The binder covers a patch of a bacterial PemK/MazF family toxin where a short strand and its flanking loops lie beside a helix. The patch mixes hydrophobic side chains, charged groups and accessible backbone.

Target sequence: MNRGDIVLMTFPFSDLSTTKVRPALVLSSFNSNEQDMIVALISSNTRRELLSSDFLLNQTHIDFSKTGLKSESVFRMSKLHNLNKSLAKRRIGKVSDLFMNELEMKLRIALGVK

Starting nanobody sequence: QVKLEESGGGLVQAGRSLRLSCAASEHLDINYILGWFRQAPGKERESVAVISGFLGLTSYADSVKGRFTISRDNAKKTLYLQMNSLKPEDTAVYYCAAYSNTRPNSLSWGQGTQVTVSS

Modelled complex:
Amino acid sequence: MNRGDIVLMTFPFSDLSTTKVRPALVLSSFNSNEQDMIVALISSNTRRELLSSDFLLNQTHIDFSKTGLKSESVFRMSKLHNLNKSLAKRRIGKVSDLFMNELEMKLRIALGVK
Amino acid sequence: QVKLEESGGGLVQAGRSLRLSCAASEHLDINYILGWFRQAPGKERESVAVISGFLGLTSYADSVKGRFTISRDNAKKTLYLQMNSLKPEDTAVYYCAAYSNTRPNSLSWGQGTQVTVSS
Repeated sequence: MNRGDIVLMTFPFSDLSTTKVRPALVLSSFNSNEQDMIVALISSNTRRELLSSDFLLNQTHIDFSKTGLKSESVFRMSKLHNLNKSLAKRRIGKVSDLFMNELEMKLRIALGVK
Repeated sequence: QVKLEESGGGLVQAGRSLRLSCAASEHLDINYILGWFRQAPGKERESVAVISGFLGLTSYADSVKGRFTISRDNAKKTLYLQMNSLKPEDTAVYYCAAYSNTRPNSLSWGQGTQVTVSS
């Protein structure tokens, strides 16, 4: 699991419902001995109000096919999780270096850093 | 929805250049993703180039890298595609498209402009 990978993760729920399997973007680049990774949530629910730190990826985007995502999706750069790698079911795709630069700008907005 | 209008297409000899323009009906903020697409007869529409509003970062289809350049002029609300070293396989209807990465259902397409490259 490398930075820029899109993986299907089992997420611990925060509302006491059952755990859910969701796509997530791997942000961390820890050494191979580290058991945890930092990920950002990806959601197919485009009906929620989008934040300035969100990135909507439309199916017409040139990089969409590389992601392995099935539909228009929102990268929620403010929804970060530190999760054990064993919660990853499989890798489904990857963001390009260009697209990662755009997402890093959204992450800076989410974290309030310059 | 933003209205988009392409221009600059035409008939051109192989090896020559064309510049396409796409005028937007309104200012597109930094969250807009703009792109050029093309559709040749009997083929699926394909992405050619994309430019982001943040850093103006660009990405290109492999078939056009090094020959085509996407750019924008925010003061003129215009997106450009500079097409150099044209080949007969570049013959297609070219479309511009734009969507906001923070607004669902914001995708807009232009009407298309024909580019024909003769050998």

Numbering runs sequentially along each chain rather than following an antibody scheme. All structures here are computed, and every effect on binding is predicted from them, not measured. Each variant is built on the working design, the best so far, and compared with it.

## Variant 1

Q: Is changing the binder's Asn101 to Asp predicted to lose or gain affinity?

A: It is predicted to lose affinity. In CDR3, Asn101 packs against target Phe55, pairs backbone to backbone with Leu56 and hydrogen-bonds to Lys106. Asp might seem a natural partner for lysine, but the variant cannot be placed reliably, suggesting that the neutral amide suits this site better.

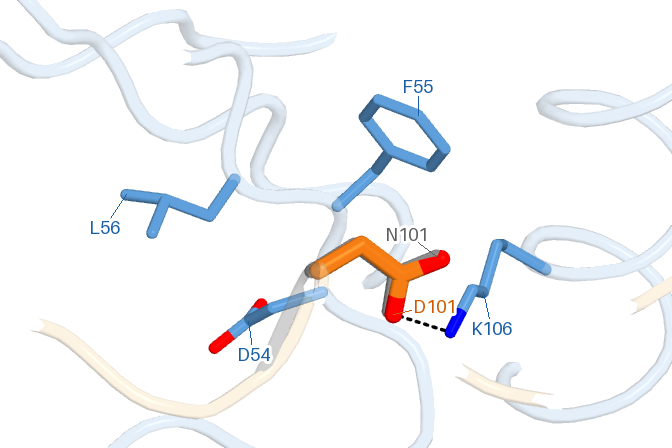
Asn101 to Asp, with the old side chain gray, the new one orange, and target Asp54, Phe55, Leu56 and Lys106 blue. These views use one predicted model apiece and draw its polar contacts as dashes; the description keeps to bonds found in a majority of the models.

## Variant 2

Q: Do Asn31 to Gln and Ile33 to Gln damage predicted binding?

A: They do; predicted binding suffers. In CDR1, Asn31 hydrogen-bonds to target Lys106 and Ile33 rests on Phe55. The variant's position is uncertain. A longer amide may misplace the hydrogen bond, though either change could be responsible.

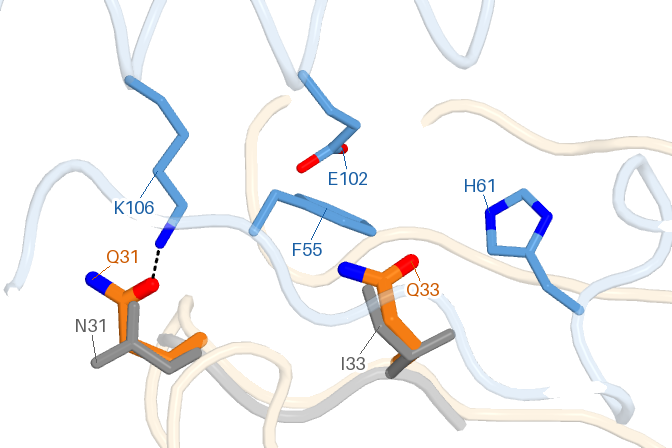
Asn31 to Gln and Ile33 to Gln, with target Phe55, His61, Glu102 and Lys106.

## Variant 3

Q: Asn31 to Leu with Ser59 to Tyr: gain, loss or wash?

A: A large predicted loss. Leucine's side chain cannot keep the hydrogen bond to target Lys106. In CDR2, Ser59 only grazes target Ile62, Asp63 and Leu98, where a rigid ring may fit poorly. No dependable complex emerges to test either idea.

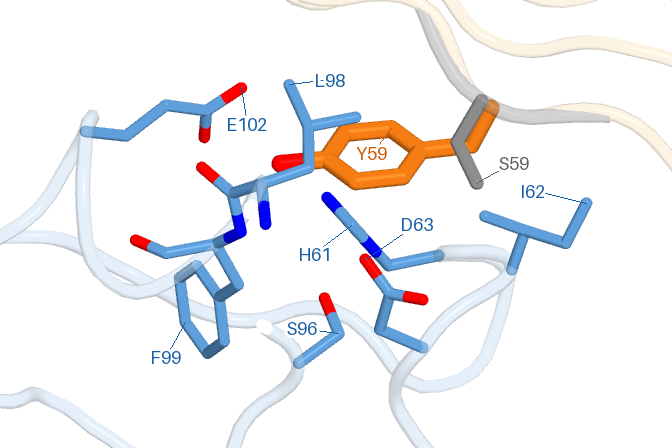
Ser59 to Tyr, overlaid on the earlier pose, near target Ile62, Asp63 and Leu98.

## Variant 4

Q: Do Ser52 to Gln and Arg103 to Lys make a stronger or weaker binder?

A: Much weaker, by prediction. Ser52 in CDR2 packs against target Glu102 and hydrogen-bonds to it, while Arg103 in CDR3 just brushes Leu50 and Leu56. Glutamine may crowd the serine's spot, but the pose is unresolved and the changes are not separated.

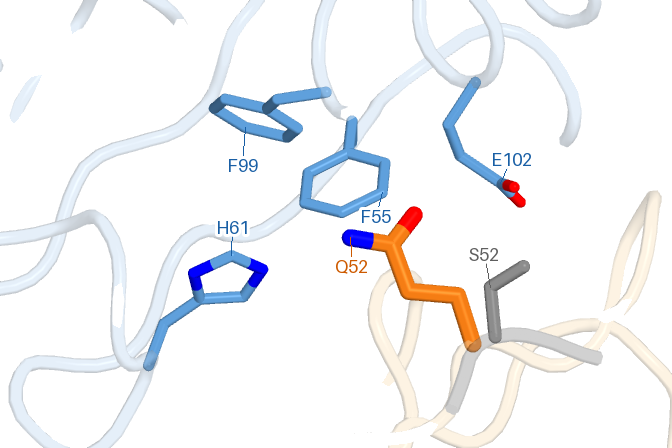
Ser52 to Gln, with target Phe55, His61, Phe99 and Glu102.

## Variant 5

Q: With Asn31 to Asp and Tyr99 to Ile, does affinity fall or rise?

A: Predicted affinity falls sharply, and no clear pose remains. Tyr99 in CDR3 lies against target Leu56 and Asn58 and hydrogen-bonds to their backbone. Isoleucine has neither its reach nor its hydroxyl, although altering Asn31, the partner of target Lys106, may also contribute.

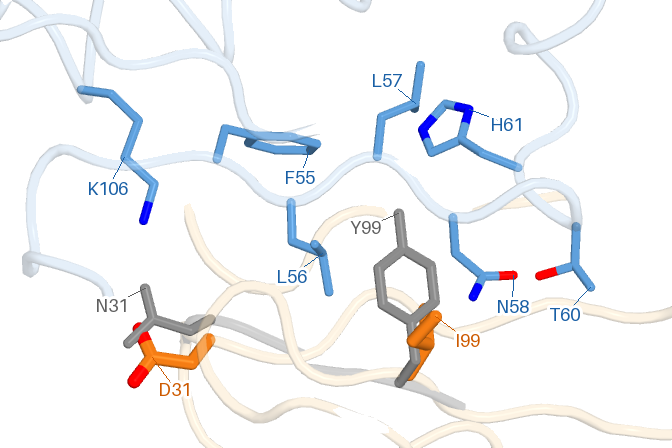
Asn31 to Asp and Tyr99 to Ile, overlaid on the earlier pose, with target Leu56, Asn58 and Lys106.

## Variant 6

Q: Do Leu57 to Met and Thr58 to Met harm binding?

A: They do; modelled binding suffers badly. In CDR2, Leu57 nestles against Leu98 and Asn101 of the target helix, and Thr58 has only marginal contact with Leu98. Flexible methionines may hold this loop less firmly, but there is no trustworthy complex to confirm it.

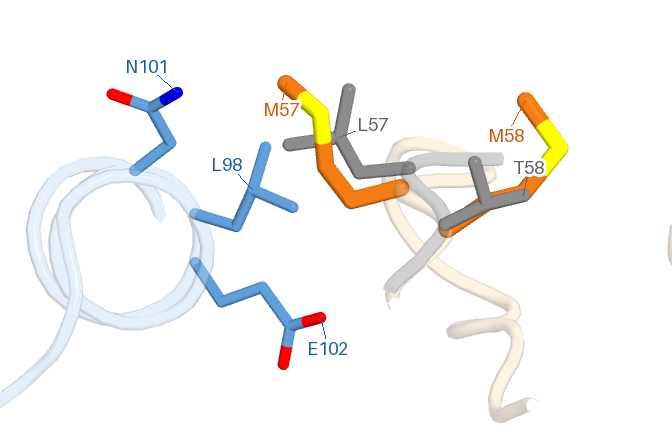
Leu57 to Met and Thr58 to Met, with target Leu98, Asn101 and Glu102.

## Variant 7

Q: Is Ile33 to Glu with Phe54 to Tyr a gain, a loss or a wash?

A: A predicted gain, and both changes enter the working design. Glu33 keeps the packing on target Phe55 and adds His61, though it sits near the like-charged Glu102. In CDR2, Tyr54 retains target Met105 but gives up Ile109, and the binder's Ser52 loses its hydrogen bond to Glu102. These mixed contacts do not readily explain the gain, and neither change can claim it alone.

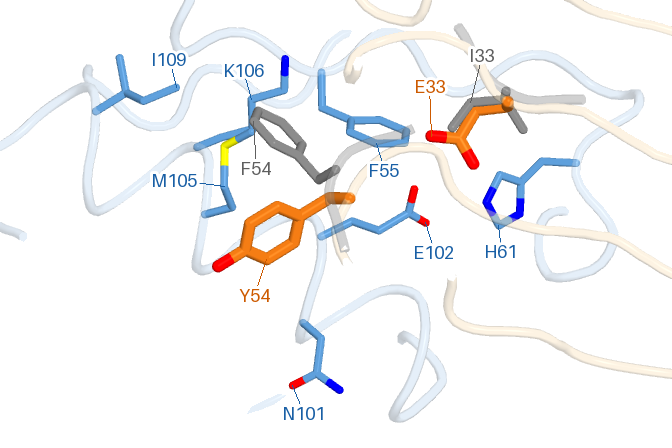
Ile33 to Glu and Phe54 to Tyr, with target Phe55, His61, Glu102, Met105 and Ile109.

## Variant 8

Q: Is the variant with Glu33 to Lys and Ser59 to Glu stronger or weaker?

A: It is predicted to be far weaker, with no settled pose. Lysine replaces the glutamate lying on target Phe55 and His61. Ser59 skims target Ile62 and Leu98, and an acid there might be repelled by nearby Asp63 and Glu102.

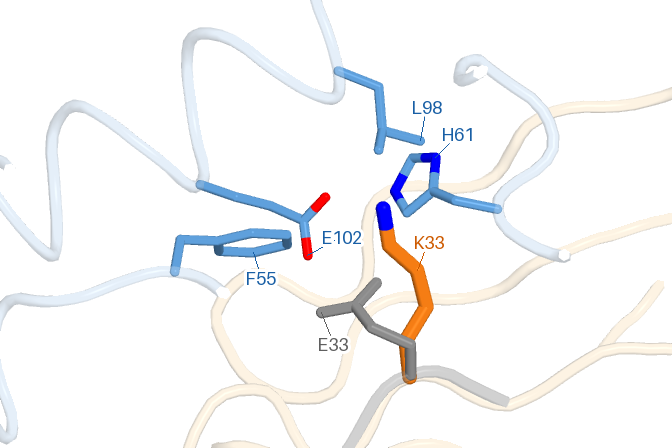
Glu33 to Lys, overlaid on the earlier pose, with target Phe55, His61 and Glu102.

## Variant 9

Q: Do Arg103 to Phe and Leu107 to Tyr lose or gain affinity?

A: They lose a great deal of predicted affinity. In CDR3, Arg103 is peripheral to target Leu50 and Leu56, while Leu107 sits against Thr60. The aromatic rings may reshape the loop, but the complex is too uncertain to say.

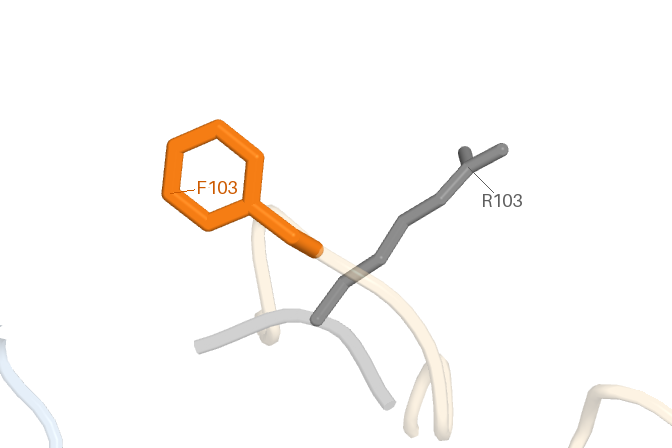
Arg103 to Phe, overlaid on the earlier pose, with no target residue close enough to draw.

## Variant 10

Q: Does changing the binder's Asn101 to Gly damage binding?

A: It does; computed binding suffers severely and the pose becomes unreliable. Glycine could still pair with the backbone of target Leu56, but offers no side chain to Phe55 or Lys106. Backbone pairing alone is apparently insufficient, and extra flexibility may add to the cost.

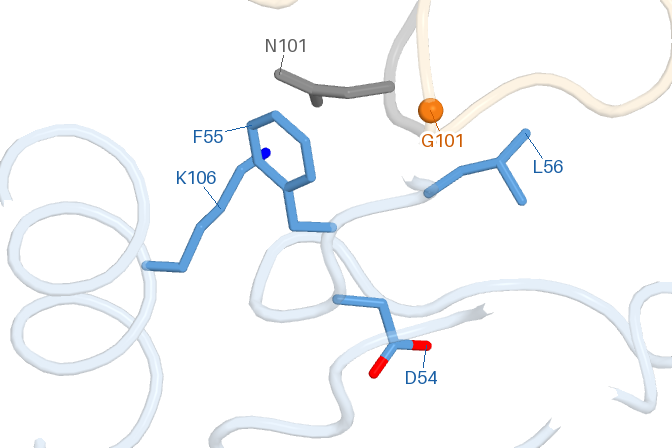
Asn101 to Gly, overlaid on the earlier pose, with target Phe55, Leu56 and Lys106.

## Variant 11

Q: Ile30 to Tyr with Asn101 to Leu: gain, loss or wash?

A: A heavy predicted loss, without a credible pose. Ile30 in CDR1 makes no lasting target contact. Leu101 approximates asparagine's shape but lacks a polar group for target Lys106, a plausible cause that this pair does not isolate.

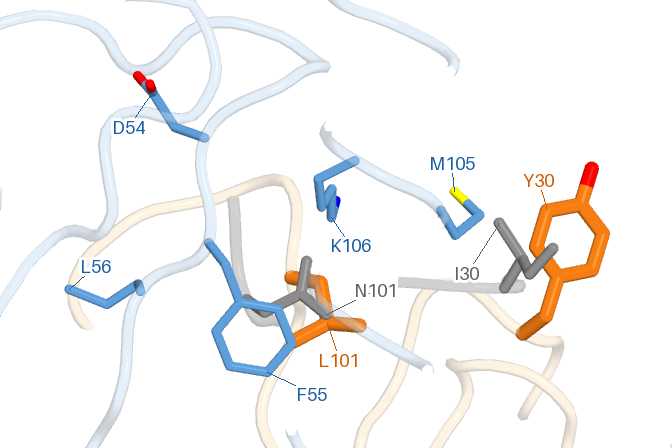
Ile30 to Tyr and Asn101 to Leu, overlaid on the earlier pose, with target Phe55, Leu56 and Lys106.

## Variant 12

Q: Do Ser100 to Ile and Asn101 to Glu give stronger or weaker binding?

A: Much weaker predicted binding, with the placement in doubt. Ser100 lightly touches target Leu56, and isoleucine adds bulk beside the backbone pairing. Glu101 is acidic and longer than asparagine, so it may fit poorly between target Phe55 and Lys106.

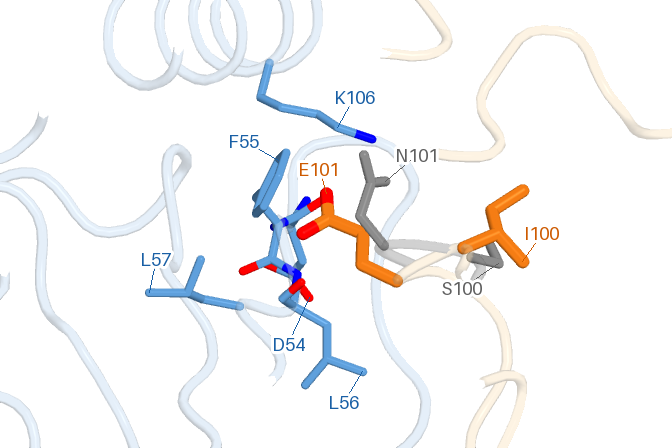
Ser100 to Ile and Asn101 to Glu, overlaid on the earlier pose, with target Phe55, Leu56 and Lys106.

## Variant 13

Q: Is affinity lost or gained with Glu33 to Asn and Tyr99 to His?

A: Predicted affinity drops steeply, and no firm pose is found. Both replacements are shorter. Asn33 may fall short of target Phe55 and His61, and His99 may miss the backbone of Leu56 and Asn58.

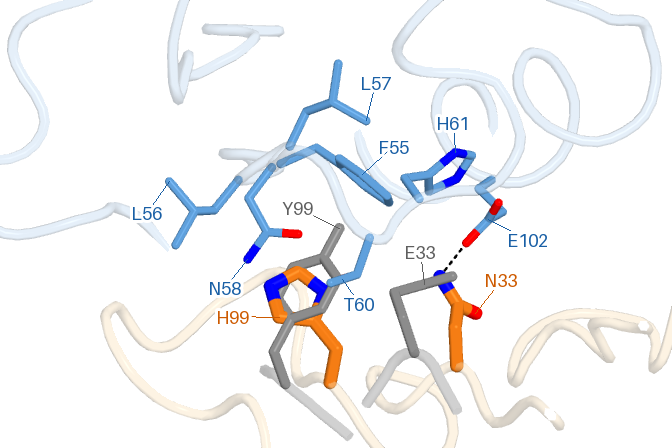
Glu33 to Asn and Tyr99 to His, with target Phe55, Leu56, Asn58 and His61.

## Variant 14

Q: Does Glu33 to Lys on its own hurt binding?

A: It does; predicted binding suffers greatly. Glu33 packs on target Phe55 and His61 near Glu102, so reversing its charge looks attractive, yet the variant has no convincing pose. Simple charge matching does not explain this. The change could also account for variant 8, leaving the effect of Glu59 unknown.

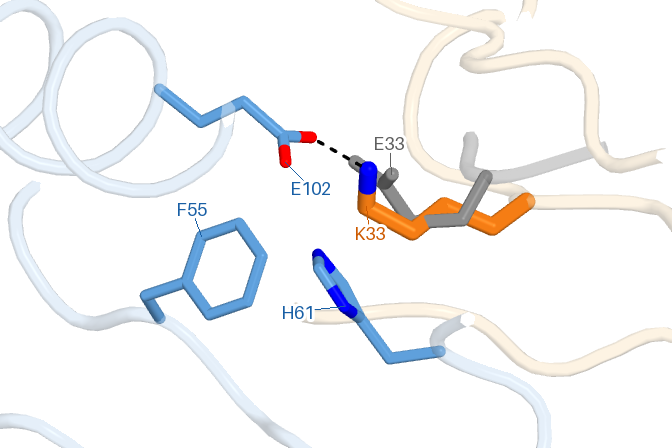
Glu33 to Lys, with target Phe55, His61 and Glu102.

## Variant 15

Q: Is Tyr54 to Leu with Asn101 to Asp a gain, a loss or a wash?

A: A large predicted loss, with an indeterminate pose. Leucine removes the ring resting on target Met105, while Asp again replaces the amide facing Phe55 and Lys106. Asp101 is already unfavorable in variant 1, so leucine's share is unclear.

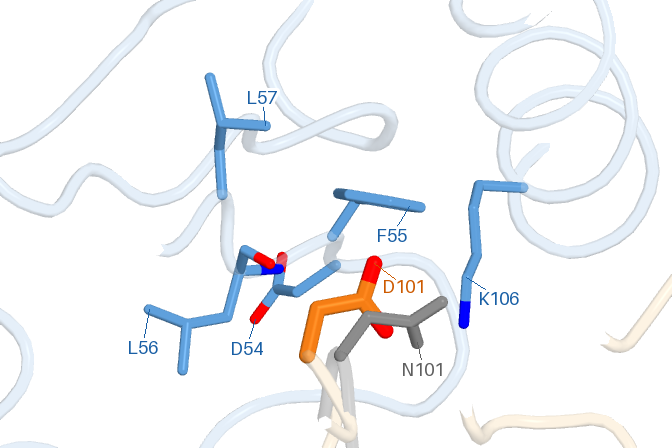
Asn101 to Asp, overlaid on the earlier pose, with target Asp54, Phe55, Leu56 and Lys106.

## Variant 16

Q: Does Val50 to Met make a stronger or weaker binder?

A: Much stronger, by prediction, and Met50 joins the working design. In CDR2, valine packs only on target Ile62, whereas methionine reaches His61 too. The binder's Ser59 also settles against Ile62. The longer, adaptable hydrophobic side chain probably fills space that valine leaves open.

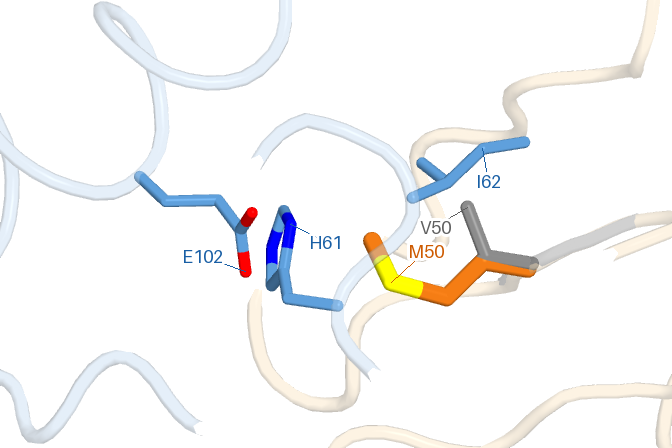
Val50 to Met, with target His61, Ile62 and Glu102.

## Variant 17

Q: Do Glu33 to Met and Tyr99 to Arg lose or gain affinity?

A: They are predicted to lose heavily, and the complex is poorly defined. Methionine removes the like charge near target Glu102 and could still cover Phe55. Arginine, however, may not reproduce tyrosine's packing and backbone hydrogen bonds at target Leu56 and Asn58. Either change could be the cause.

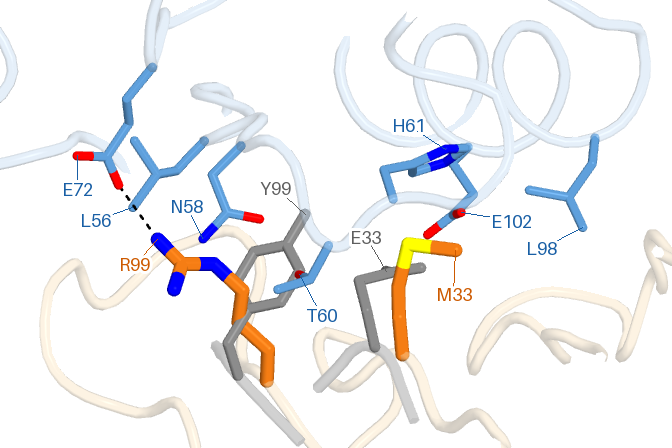
Glu33 to Met and Tyr99 to Arg, with target Leu56, Asn58, His61 and Glu102.

## Variant 18

Q: Do Leu55 to Arg and Ser59 to Arg damage binding?

A: They don't; predicted binding improves, and both CDR2 changes are kept. Leu55 has no consistent contact, whereas Arg55 hydrogen-bonds to the target's Asn101. Arg59 keeps serine's packing on target Ile62, extends it to Leu98 and forms salt bridges with Asp63 and Glu102. A long stem with a positive tip seems well matched to this hydrophobic spot edged by acids, though the credit cannot be divided between the arginines.

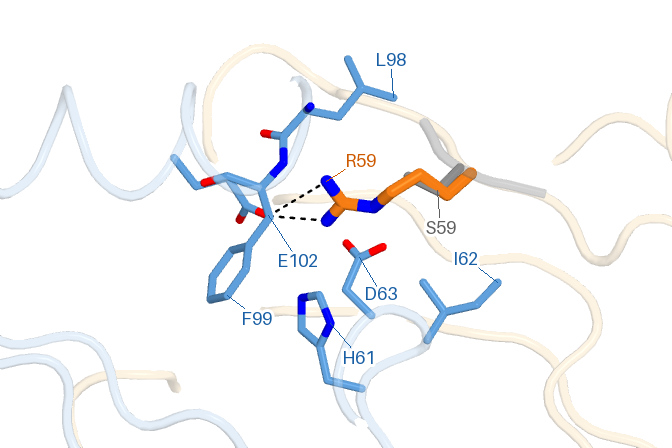
Ser59 to Arg, with target Ile62, Asp63, Leu98 and Glu102.

## The resulting design

Variant 18 is the best overall, carrying Ile33 to Glu, Val50 to Met, Phe54 to Tyr, Leu55 to Arg and Ser59 to Arg. It is predicted to bind far better than the starting nanobody, with a confidently modelled interface.

Final sequence: QVKLEESGGGLVQAGRSLRLSCAASEHLDINYELGWFRQAPGKERESVAMISGYRGLTRYADSVKGRFTISRDNAKKTLYLQMNSLKPEDTAVYYCAAYSNTRPNSLSWGQGTQVTVSS

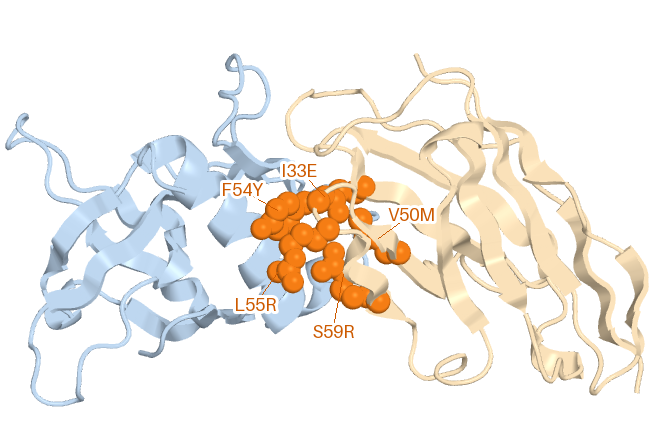
The whole final complex, with the target pale blue, the binder pale orange and the changed side chains as orange spheres.

## What this target wants

Along the target strand, the predictions favor a neutral asparagine at binder position 101, meeting Phe55, Leu56 and Lys106, and a tyrosine at 99 that reaches the backbone of Leu56 and Asn58. The binder's Asn31 also holds Lys106, while its Phe37, Leu107 and Trp109 cover target Thr60.

Around target His61 and Ile62, they favor a long hydrophobic side chain at binder position 50, the clearest gain from a single change. Toward the helix, the favored arrangement has binder Tyr54 on Met105, Arg55 bonding to the target's Asn101, and Arg59 reaching Asp63 and Glu102. These changes, like Glu33 against target Phe55 and His61, are supported only in pairs.

The predictions argue against Asp or Gly at binder position 101 and Lys at 33 and, on evidence from paired changes, against replacing Asn31 or Tyr99. A nearby opposite charge is not reason enough for a change, since the side chain apparently has to suit the local packing too.